User: The target is an ester cyclase from Lentzea: MTESKALRALREAIVLEHMDCQNDFDFDTSLNTFPHPRYEIMASGQVLDGVDEVRAYWQRTRATFPDQRNKVIEVHHADDAVVVEFELSGTHLGSLLGEQPTNKTFKVRMVGFFIFEKDVLVCERVYGDTTTVMQQLGLLNAPDEYAGPY

The starting minibinder is: SLPDFSKWDRDNMDDVYAFVAILFRLKKAALAALPPEQKKEIRRTIELVSGSYESPFVRQKLKKIYDFIKAN

Predicted complex (target, then binder):
């Protein structure tokens, strides 16, 4: 059964507040959008479960990229998820994987799946393009053409 | 302009969800500027529907909105 238009609107409002608070570094409000925070980072395979793990991750990313921001591009709705296409940007000003800061910027397209049970946000699953970020930061060579696997 | 919330059925979950979705989009300045009769109706509606939401976040945000419009 397709979720109601009104429930989709409420779920979207919750997701947009979560993402807006991230841009204001209001991690307490962002954490509070979950009764139990769960963050699945598909680029690394990490699962962060609970307040302490999720907060520590956000603190680490902001230490490396202190001006990190998200910009919502498009929102889609599935039966149990709000799916957000967004742009993530930041400047490499802290240590990353043992590398000194490059002072270069990145800007990449990402997808977030915000999983709901009715009006309750239960998980954020994030897909990102780490290869492009590393190339933009000058930490990985960009090949002349893409060789797959697509 | 805001819908006439007095015509919404508080037992209809679509109306209940729509009420909150609209309310969450309003900024504090817009909430403070609402006519007193509308503020009274919104506070009453919050009182009637707060228990219908499973999300503690939604309930907490409704309480903050309630307290804000009561004070302003």
């Amino acid at each position: 059964m397709t979720e109601s238009k009104a429930l989709r609107a409420l779920r979207e409002a919750i997701v947009l507040e979560h993402m807006d608070c991230q841009n204001d570094f209001d991690f307490d409000t962002s954490l509070n959008t979950f009764p139990h925070p769960r963050y699945e980072i598909m680029a690394s395979g990490q699962v962060l479960d609970g307040v302490d793990e999720v907060r520590a991750y956000w603190q680490r990313t902001r230490a490396t990229f202190p001006d990190q921001r998200n910009k919502v591009i498009e929102v889609h709705h599935a039966d149990d998820a709000v799916v957000v296409e967004f742009e993530l940007s930041g400047t490499h000003l802290g240590s990353l994987l043992g590398e000194q800061p490059t002072n270069k910027t990145f800007k990449v397209r990402m997808v977030g799946f915000f999983i709901f049970e009715k009006d309750v946000l239960v998980c954020e699953r994030v897909y990102g393009d780490t290869t492009t970020v590393m190339q933009q930061l000058g930490l990985l060579n960009a090949p002349d053409e893409y060789a797959g696997p697509y | 302009s805001l819908p006439d919330f007095s015509k919404w059925d508080r037992d209809n979950m679509d109306d209940v969800y729509a009420f909150v979705a609209i309310l969450f989009r309003l900024k504090k300045a817009a909430l403070a500027a609402l006519p007193p009769e509308q503020k009274k109706e919104i506070r009453r509606t919050i009182e009637l529907v707060s228990g219908s939401y499973e999300s503690p976040f939604v309930r907490q945000k409704l309480k903050k909105i309630y307290d804000f419009i009561k004070a302003n």

Reply: All structures and binding outcomes here are computational predictions, not measurements.

User: I need a binder at least as good as the starting baseline. Does mutating its Glu47 to Ser clear that bar?

Reply: Yes, it is predicted to match it. Neither side chain at this helix 3 position keeps contact with the target. Binder Tyr53 picks up packing against target Asp119, without evident benefit. The baseline stays, since only improvements carry forward.

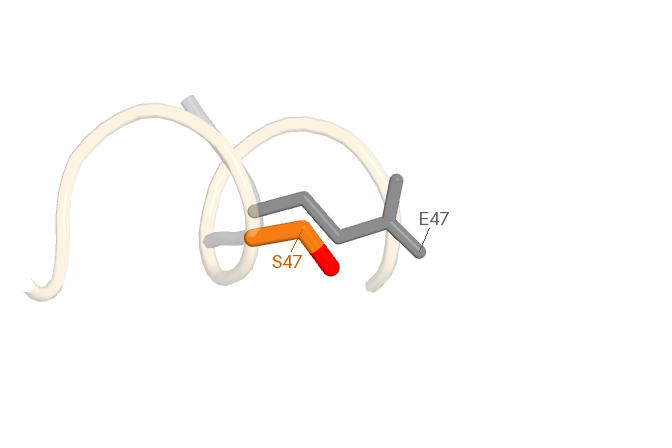
Binder Glu47 to Ser, with the old side chain gray and the new one orange; target residues, otherwise blue, are too distant to appear. Throughout, dashed lines are the polar contacts of just the one model drawn; the description keeps to bonds found in a majority of the models.

User: For Phe57 to Leu with Lys61 to Arg, which way does binding move, if at all?

Reply: Downward: predicted binding deteriorates. On the baseline's helix 4, Phe57 rests against target Ile14, Glu17, Asn32 and Thr33, while Lys61 forms a salt bridge with that same glutamate. The mutant cannot be placed reliably on the target, so its contacts are unknown, and neither mutation can be blamed alone.

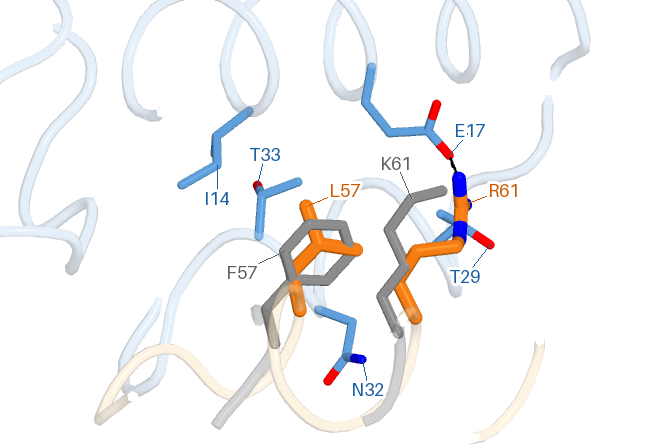
Binder Phe57 to Leu and Lys61 to Arg, with target Ile14, Glu17, Asn32 and Thr33.

User: What verdict would you give Glu54 to Asn?

Reply: Neutral; predicted binding is flat. In a binder loop, Glu54 makes a salt bridge to target Lys118 and a backbone hydrogen bond to target Asp119, but also sits near that aspartate's negative charge. Asn only grazes this region. Losing attraction and repulsion together may roughly cancel out.

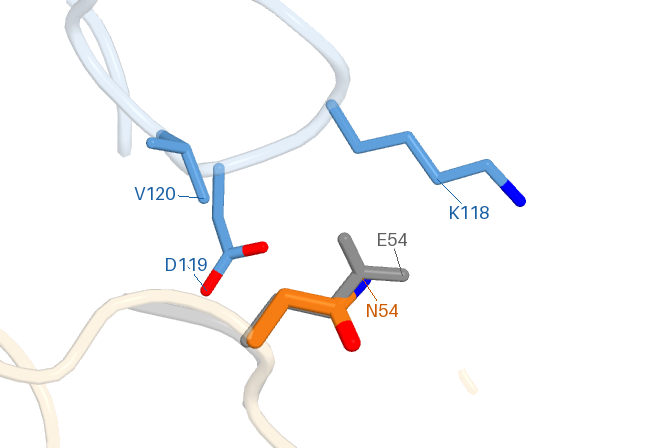
Binder Glu54 to Asn, with target Lys118, Asp119 and Val120.

User: Sort Gln60 to His: stronger binder, weaker binder or no change.

Reply: No change is predicted. Gln60 only brushes target Asn32, and His finds no lasting partner. Binder Glu54 and Ser55 lose their backbone hydrogen bonds to target Asp119, which suggests these bonds are dispensable here.

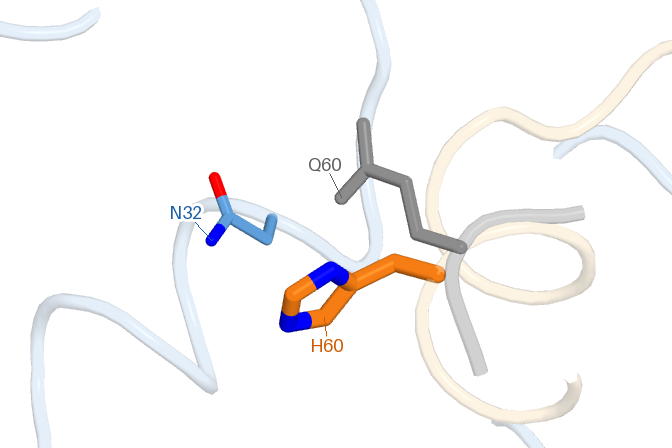
Binder Gln60 to His, with target Asn32.

User: Is the Ala18 to Leu mutant at least as good as the baseline?

Reply: Yes, the two are level in the predictions. Both side chains merely skim target Ala6 from helix 1, so the extra hydrophobic bulk apparently finds little to cover. Binder Asp14 gains packing on the same alanine, to no clear effect.

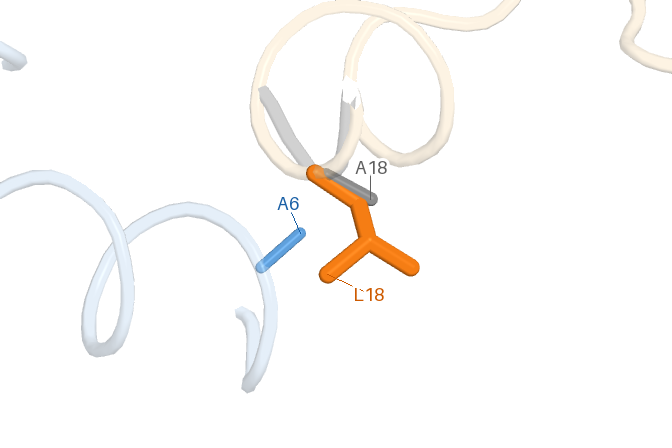
Binder Ala18 to Leu, with target Ala6.

User: For Glu54 to Asp, what is the direction of any change?

Reply: Computed binding moves neither way. The shorter acid loses the salt bridge to target Lys118 and the backbone bond to target Asp119, while staying near the latter's like charge. Cancellation cannot explain this result, so the simpler reading of both mutants is that position 54 contributes little overall.

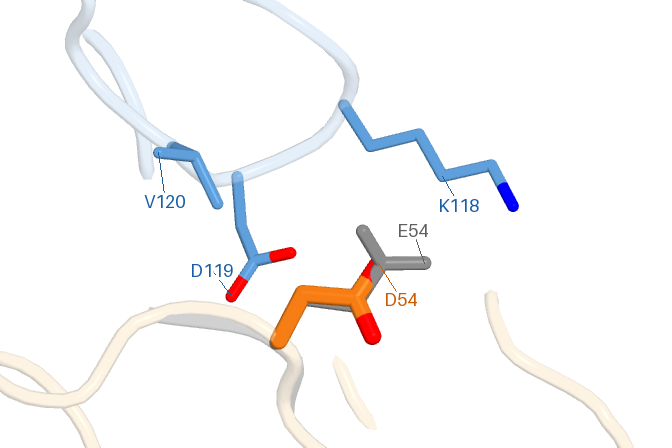
Binder Glu54 to Asp, with target Lys118, Asp119 and Val120.

User: How would you judge Phe57 to Trp?

Reply: Neutral; modelled binding holds steady. Trp covers the same target residues as Phe: Ile14, Glu17, Asn32 and Thr33. Binder Ala21 loses contact with target Leu10, and binder Lys61 loses its salt bridge. The site seems to accept a larger aromatic ring without rewarding it.

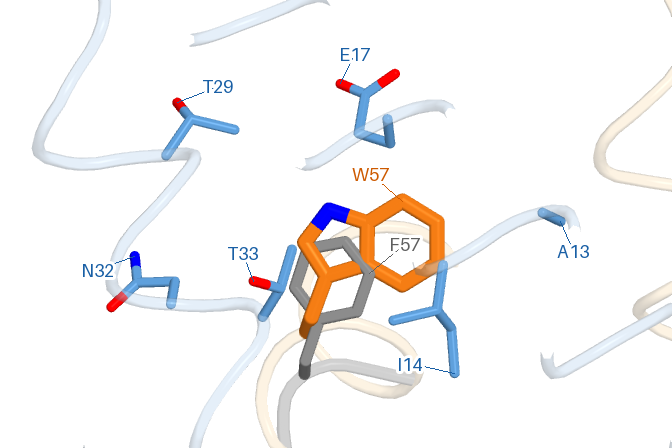
Binder Phe57 to Trp, with target Ile14, Glu17, Asn32 and Thr33.

User: Where does Tyr17 to Val with Tyr53 to Lys belong: stronger, weaker or unchanged?

Reply: Much weaker, by prediction. In the baseline, Tyr17 lies across target Ala6, Leu7 and Leu10, and Tyr53 also meets Leu10. The mutant has no trustworthy bound arrangement. A small Val and a charged Lys plausibly cover this hydrophobic patch poorly, though their effects cannot be separated.

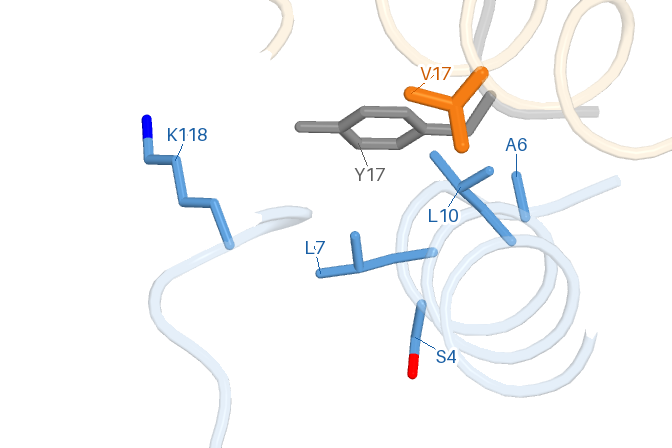
Binder Tyr17 to Val, with target Ala6, Leu7 and Leu10.

User: Does Ser55 to Phe at least equal the baseline?

Reply: Yes, it is expected to bind about equally. Ser55 sits against target Asp119 and Val120, with a backbone hydrogen bond to the former. Phe keeps the Val120 contact and reaches target Pro35, while binder Glu54 loses its salt bridge and backbone bond. New nonpolar packing may offset the polar losses.

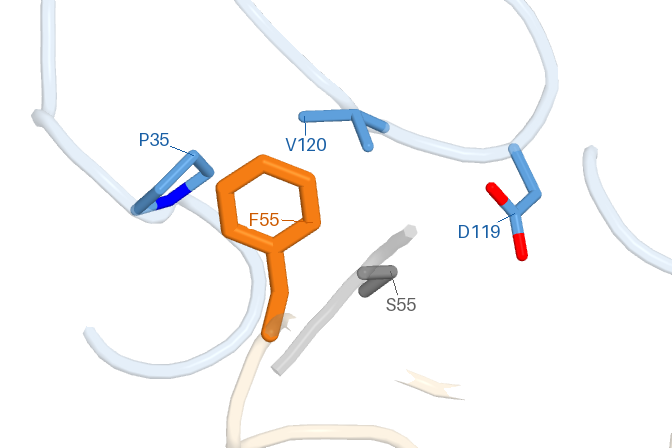
Binder Ser55 to Phe, with target Pro35, Asp119 and Val120.

User: Does Arg25 to Gly with Glu47 to Ser shift binding in either direction?

Reply: No shift is predicted. Neither position engages the target consistently, before or after. Glycine can destabilize a helix, but no binding penalty is apparent from placing it in helix 1 here.

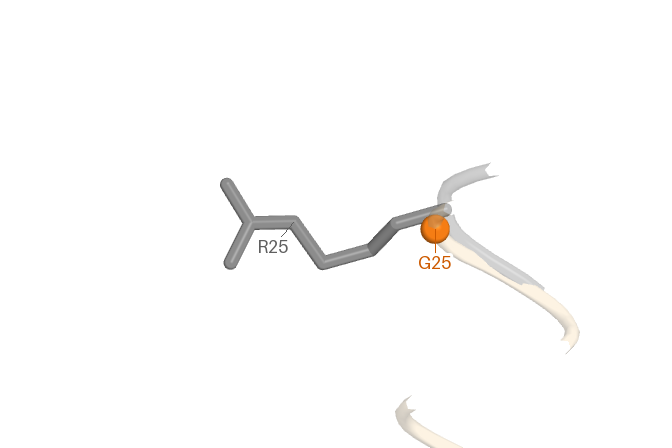
Binder Arg25 to Gly, with no target residue near enough to show.

User: What is your verdict on Phe57 to Ser with Val58 to Glu?

Reply: Unfavourable; predicted binding goes down. Both original side chains lean on target Ile14, and the mutant's placement is too uncertain to describe. Removing a ring and bringing a charge toward a hydrophobic residue could each hurt, but this pair does not separate them.

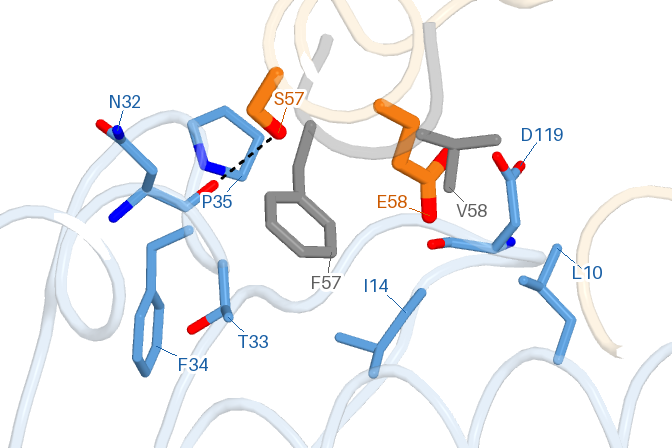
Binder Phe57 to Ser and Val58 to Glu, with target Leu10, Ile14, Asn32 and Thr33.

User: Classify Tyr53 to Asn as stronger, weaker or unchanged.

Reply: Stronger, by a large predicted margin. This loop position gives up packing on target Leu10 and instead hydrogen bonds to target Asp119. An amide is a good donor for an acidic partner, which may explain the gain, though removing a bulky ring could also matter. This mutant becomes the baseline.

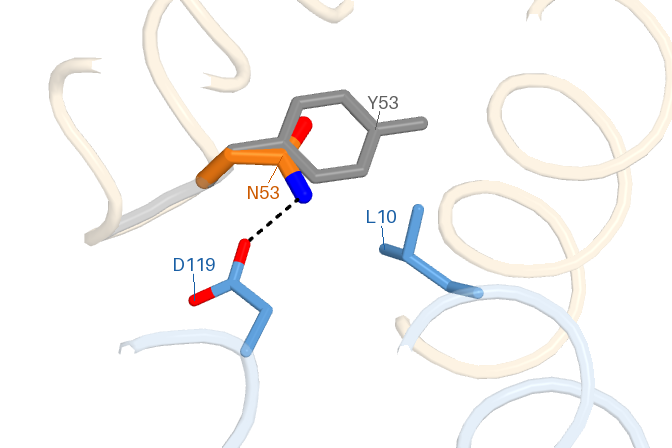
Binder Tyr53 to Asn, with target Leu10 and Asp119.

User: Does Phe57 to Arg clear the bar set by that baseline?

Reply: No, it is predicted to fall far short. Arg retains target Asn32 but loses Ile14, Glu17 and Thr33. Binder Phe24 gains contact with target Ile14 and Glu17, and binder Ser55 gains a hydrogen bond, but the binder's Asn53 hydrogen bond and Glu54 salt bridge disappear. A flexible, charged chain seems a poor substitute for the ring.

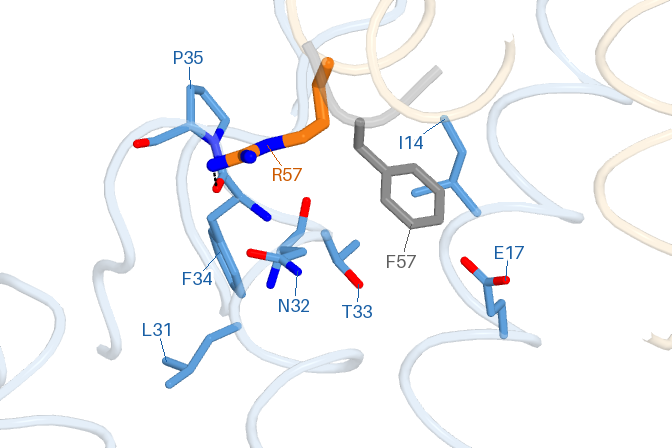
Binder Phe57 to Arg, with target Ile14, Glu17, Asn32 and Thr33.

User: Which direction, if any, does Val58 to Asn take binding?

Reply: Sharply downward, in the prediction. In this baseline Val58 touches target Leu10. Asn bonds to target Asp119 instead, while binder Asn53 and Ser55 lose their hydrogen bonds to that residue. The new bond apparently costs both hydrophobic packing and existing polar contacts.

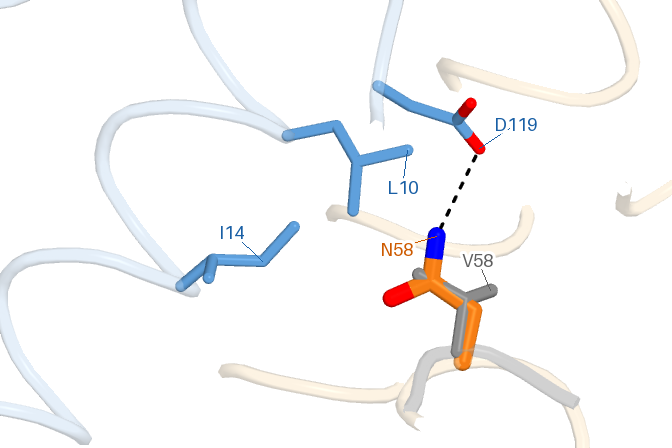
Binder Val58 to Asn, with target Leu10, Ile14 and Asp119.

User: How do you rate Phe24 to Leu with Arg25 to Gly?

Reply: Unfavourable; computed binding drops steeply. Phe24 reaches target Leu10, whereas Leu meets target Ala13, and binder Lys61 stops packing against target Glu17. Position 25 still has no steady contact. Since Gly25 is tolerated in an earlier mutant, losing the ring is the likelier cause, although it is not tested alone.

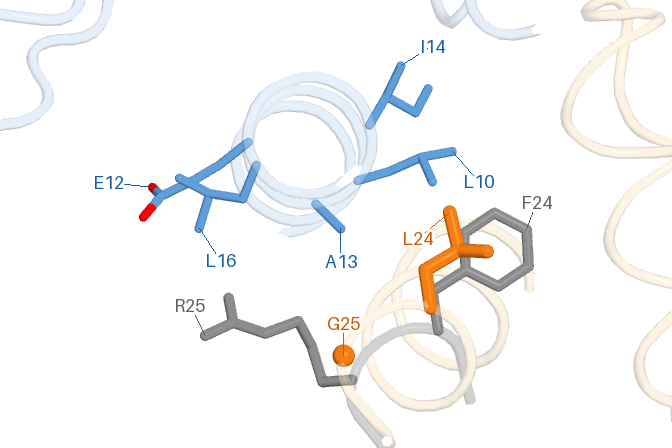
Binder Phe24 to Leu and Arg25 to Gly, with target Leu10, Ala13 and Ile14.

User: Which bin fits Val20 to Ala with Arg25 to Gly: stronger, weaker or no change?

Reply: Stronger, as modelled. Ala20 keeps the contact Val makes with target Leu10, position 25 stays uninvolved, and binder Glu54 adds packing against target Lys118. A smaller residue at 20 may let the surfaces settle together, but neither mutation can take sole credit. Both join Asn53 in the baseline.

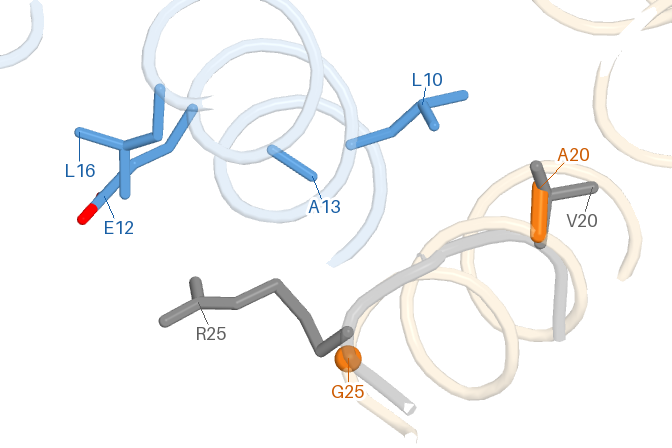
Binder Val20 to Ala and Arg25 to Gly, with target Leu10, Glu12, Ala13 and Leu16.

User: Is Asn53 to Tyr at least as good as this baseline?

Reply: Yes, and it is predicted to surpass it. Tyr trades the hydrogen bond to target Asp119 for renewed packing on target Leu10. The preference has thus reversed: Asn does better alongside binder Val20 and Arg25, Tyr alongside Ala20 and Gly25. Perhaps Ala20 leaves the ring more room around that leucine, though the contacts alone do not establish this. Tyr53 carries forward.

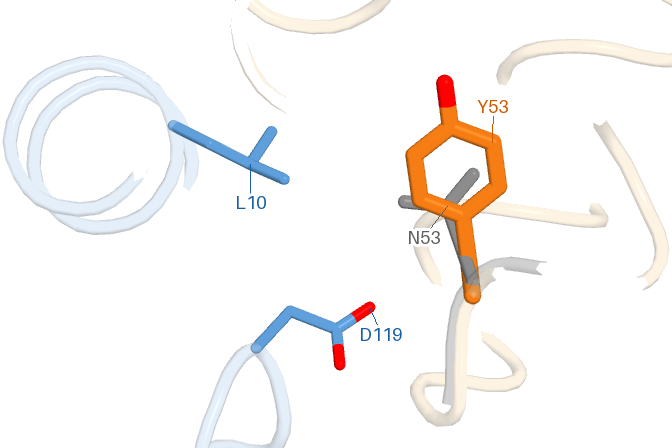
Binder Asn53 to Tyr, with target Leu10 and Asp119.

User: For Ala20 to Ile, indicate the direction of any change.

Reply: Downward: predicted binding deteriorates greatly. Ile still touches target Leu10, as Ala does, but binder Tyr53 no longer does. This supports the idea that positions 20 and 53 compete for space, with a large branched side chain crowding out the ring.

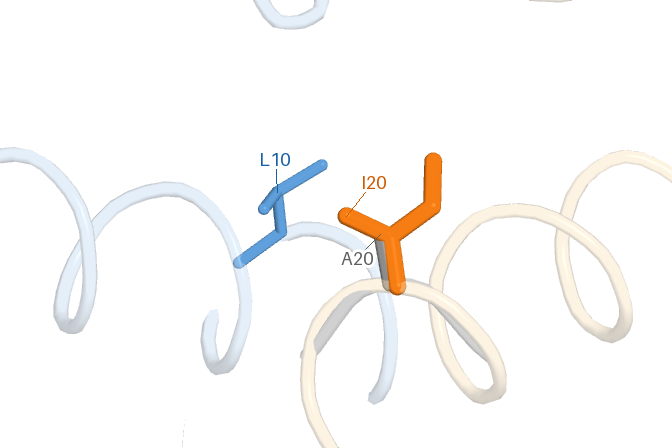
Binder Ala20 to Ile, with target Leu10.

User: What verdict does Phe57 to Gln get?

Reply: Unfavourable; expected binding goes down. Gln keeps target Ile14, Asn32 and Thr33 but loses Glu17. Binder Phe24 gains contact with target Ile14 and Glu17 without making up the difference. A slender polar chain probably covers this surface less well than a flat aromatic face.

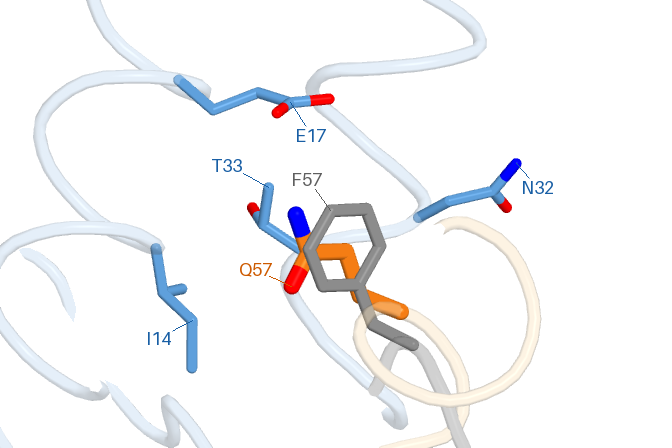
Binder Phe57 to Gln, with target Ile14, Glu17, Asn32 and Thr33.

User: Which design is best overall?

Reply: The mutant carrying Val20 to Ala and Arg25 to Gly, with the original Tyr53, is predicted to bind far better than the start, and its interface is modelled with confidence. Its sequence is: SLPDFSKWDRDNMDDVYAFAAILFGLKKAALAALPPEQKKEIRRTIELVSGSYESPFVRQKLKKIYDFIKAN

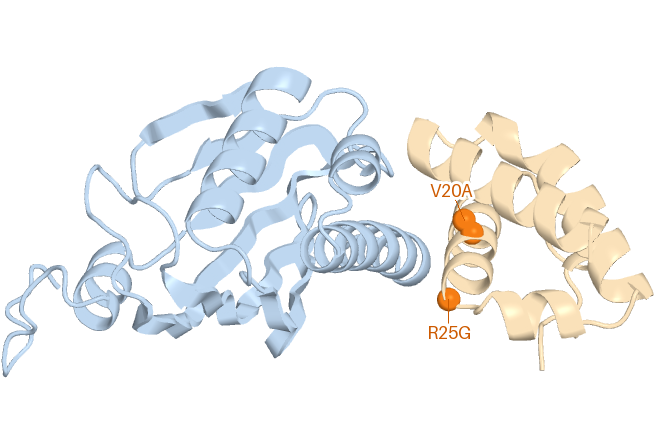
The whole final complex, with the target pale blue, the binder pale orange and the changed binder residues Ala20 and Gly25 as orange spheres.

User: What does this target want from a binder?

Reply: The predictions favor close hydrophobic coverage of the target helix bearing Leu10 and Ile14. Binder Tyr17, Ala20, Ala21, Phe24, Tyr53 and Val58 gather around that leucine. The preferred combination keeps rings at 17 and 24, a small residue at 20 and a nonpolar one at 58, although the evidence for 17 and 24 comes from paired mutations. Position 53 depends on context, favoring Tyr when Ala20 and Gly25 are present. Position 57 does best with an aromatic, Phe or Trp, spanning target Ile14, Glu17, Asn32 and Thr33.

Polar contacts surround this core: binder Asp14 with target Ser4, Gln60 with target Asn32, Lys61 with target Glu17, and Glu54 and Ser55 with the target loop at Lys118 and Asp119. The mutations tried at binder positions 18, 47, 54, 55 and 60 make little predicted difference.

The predictions argue against bulk at 20, polar or charged replacements at 57 and 58, and assuming that a mutation's benefit survives changes to its neighbours.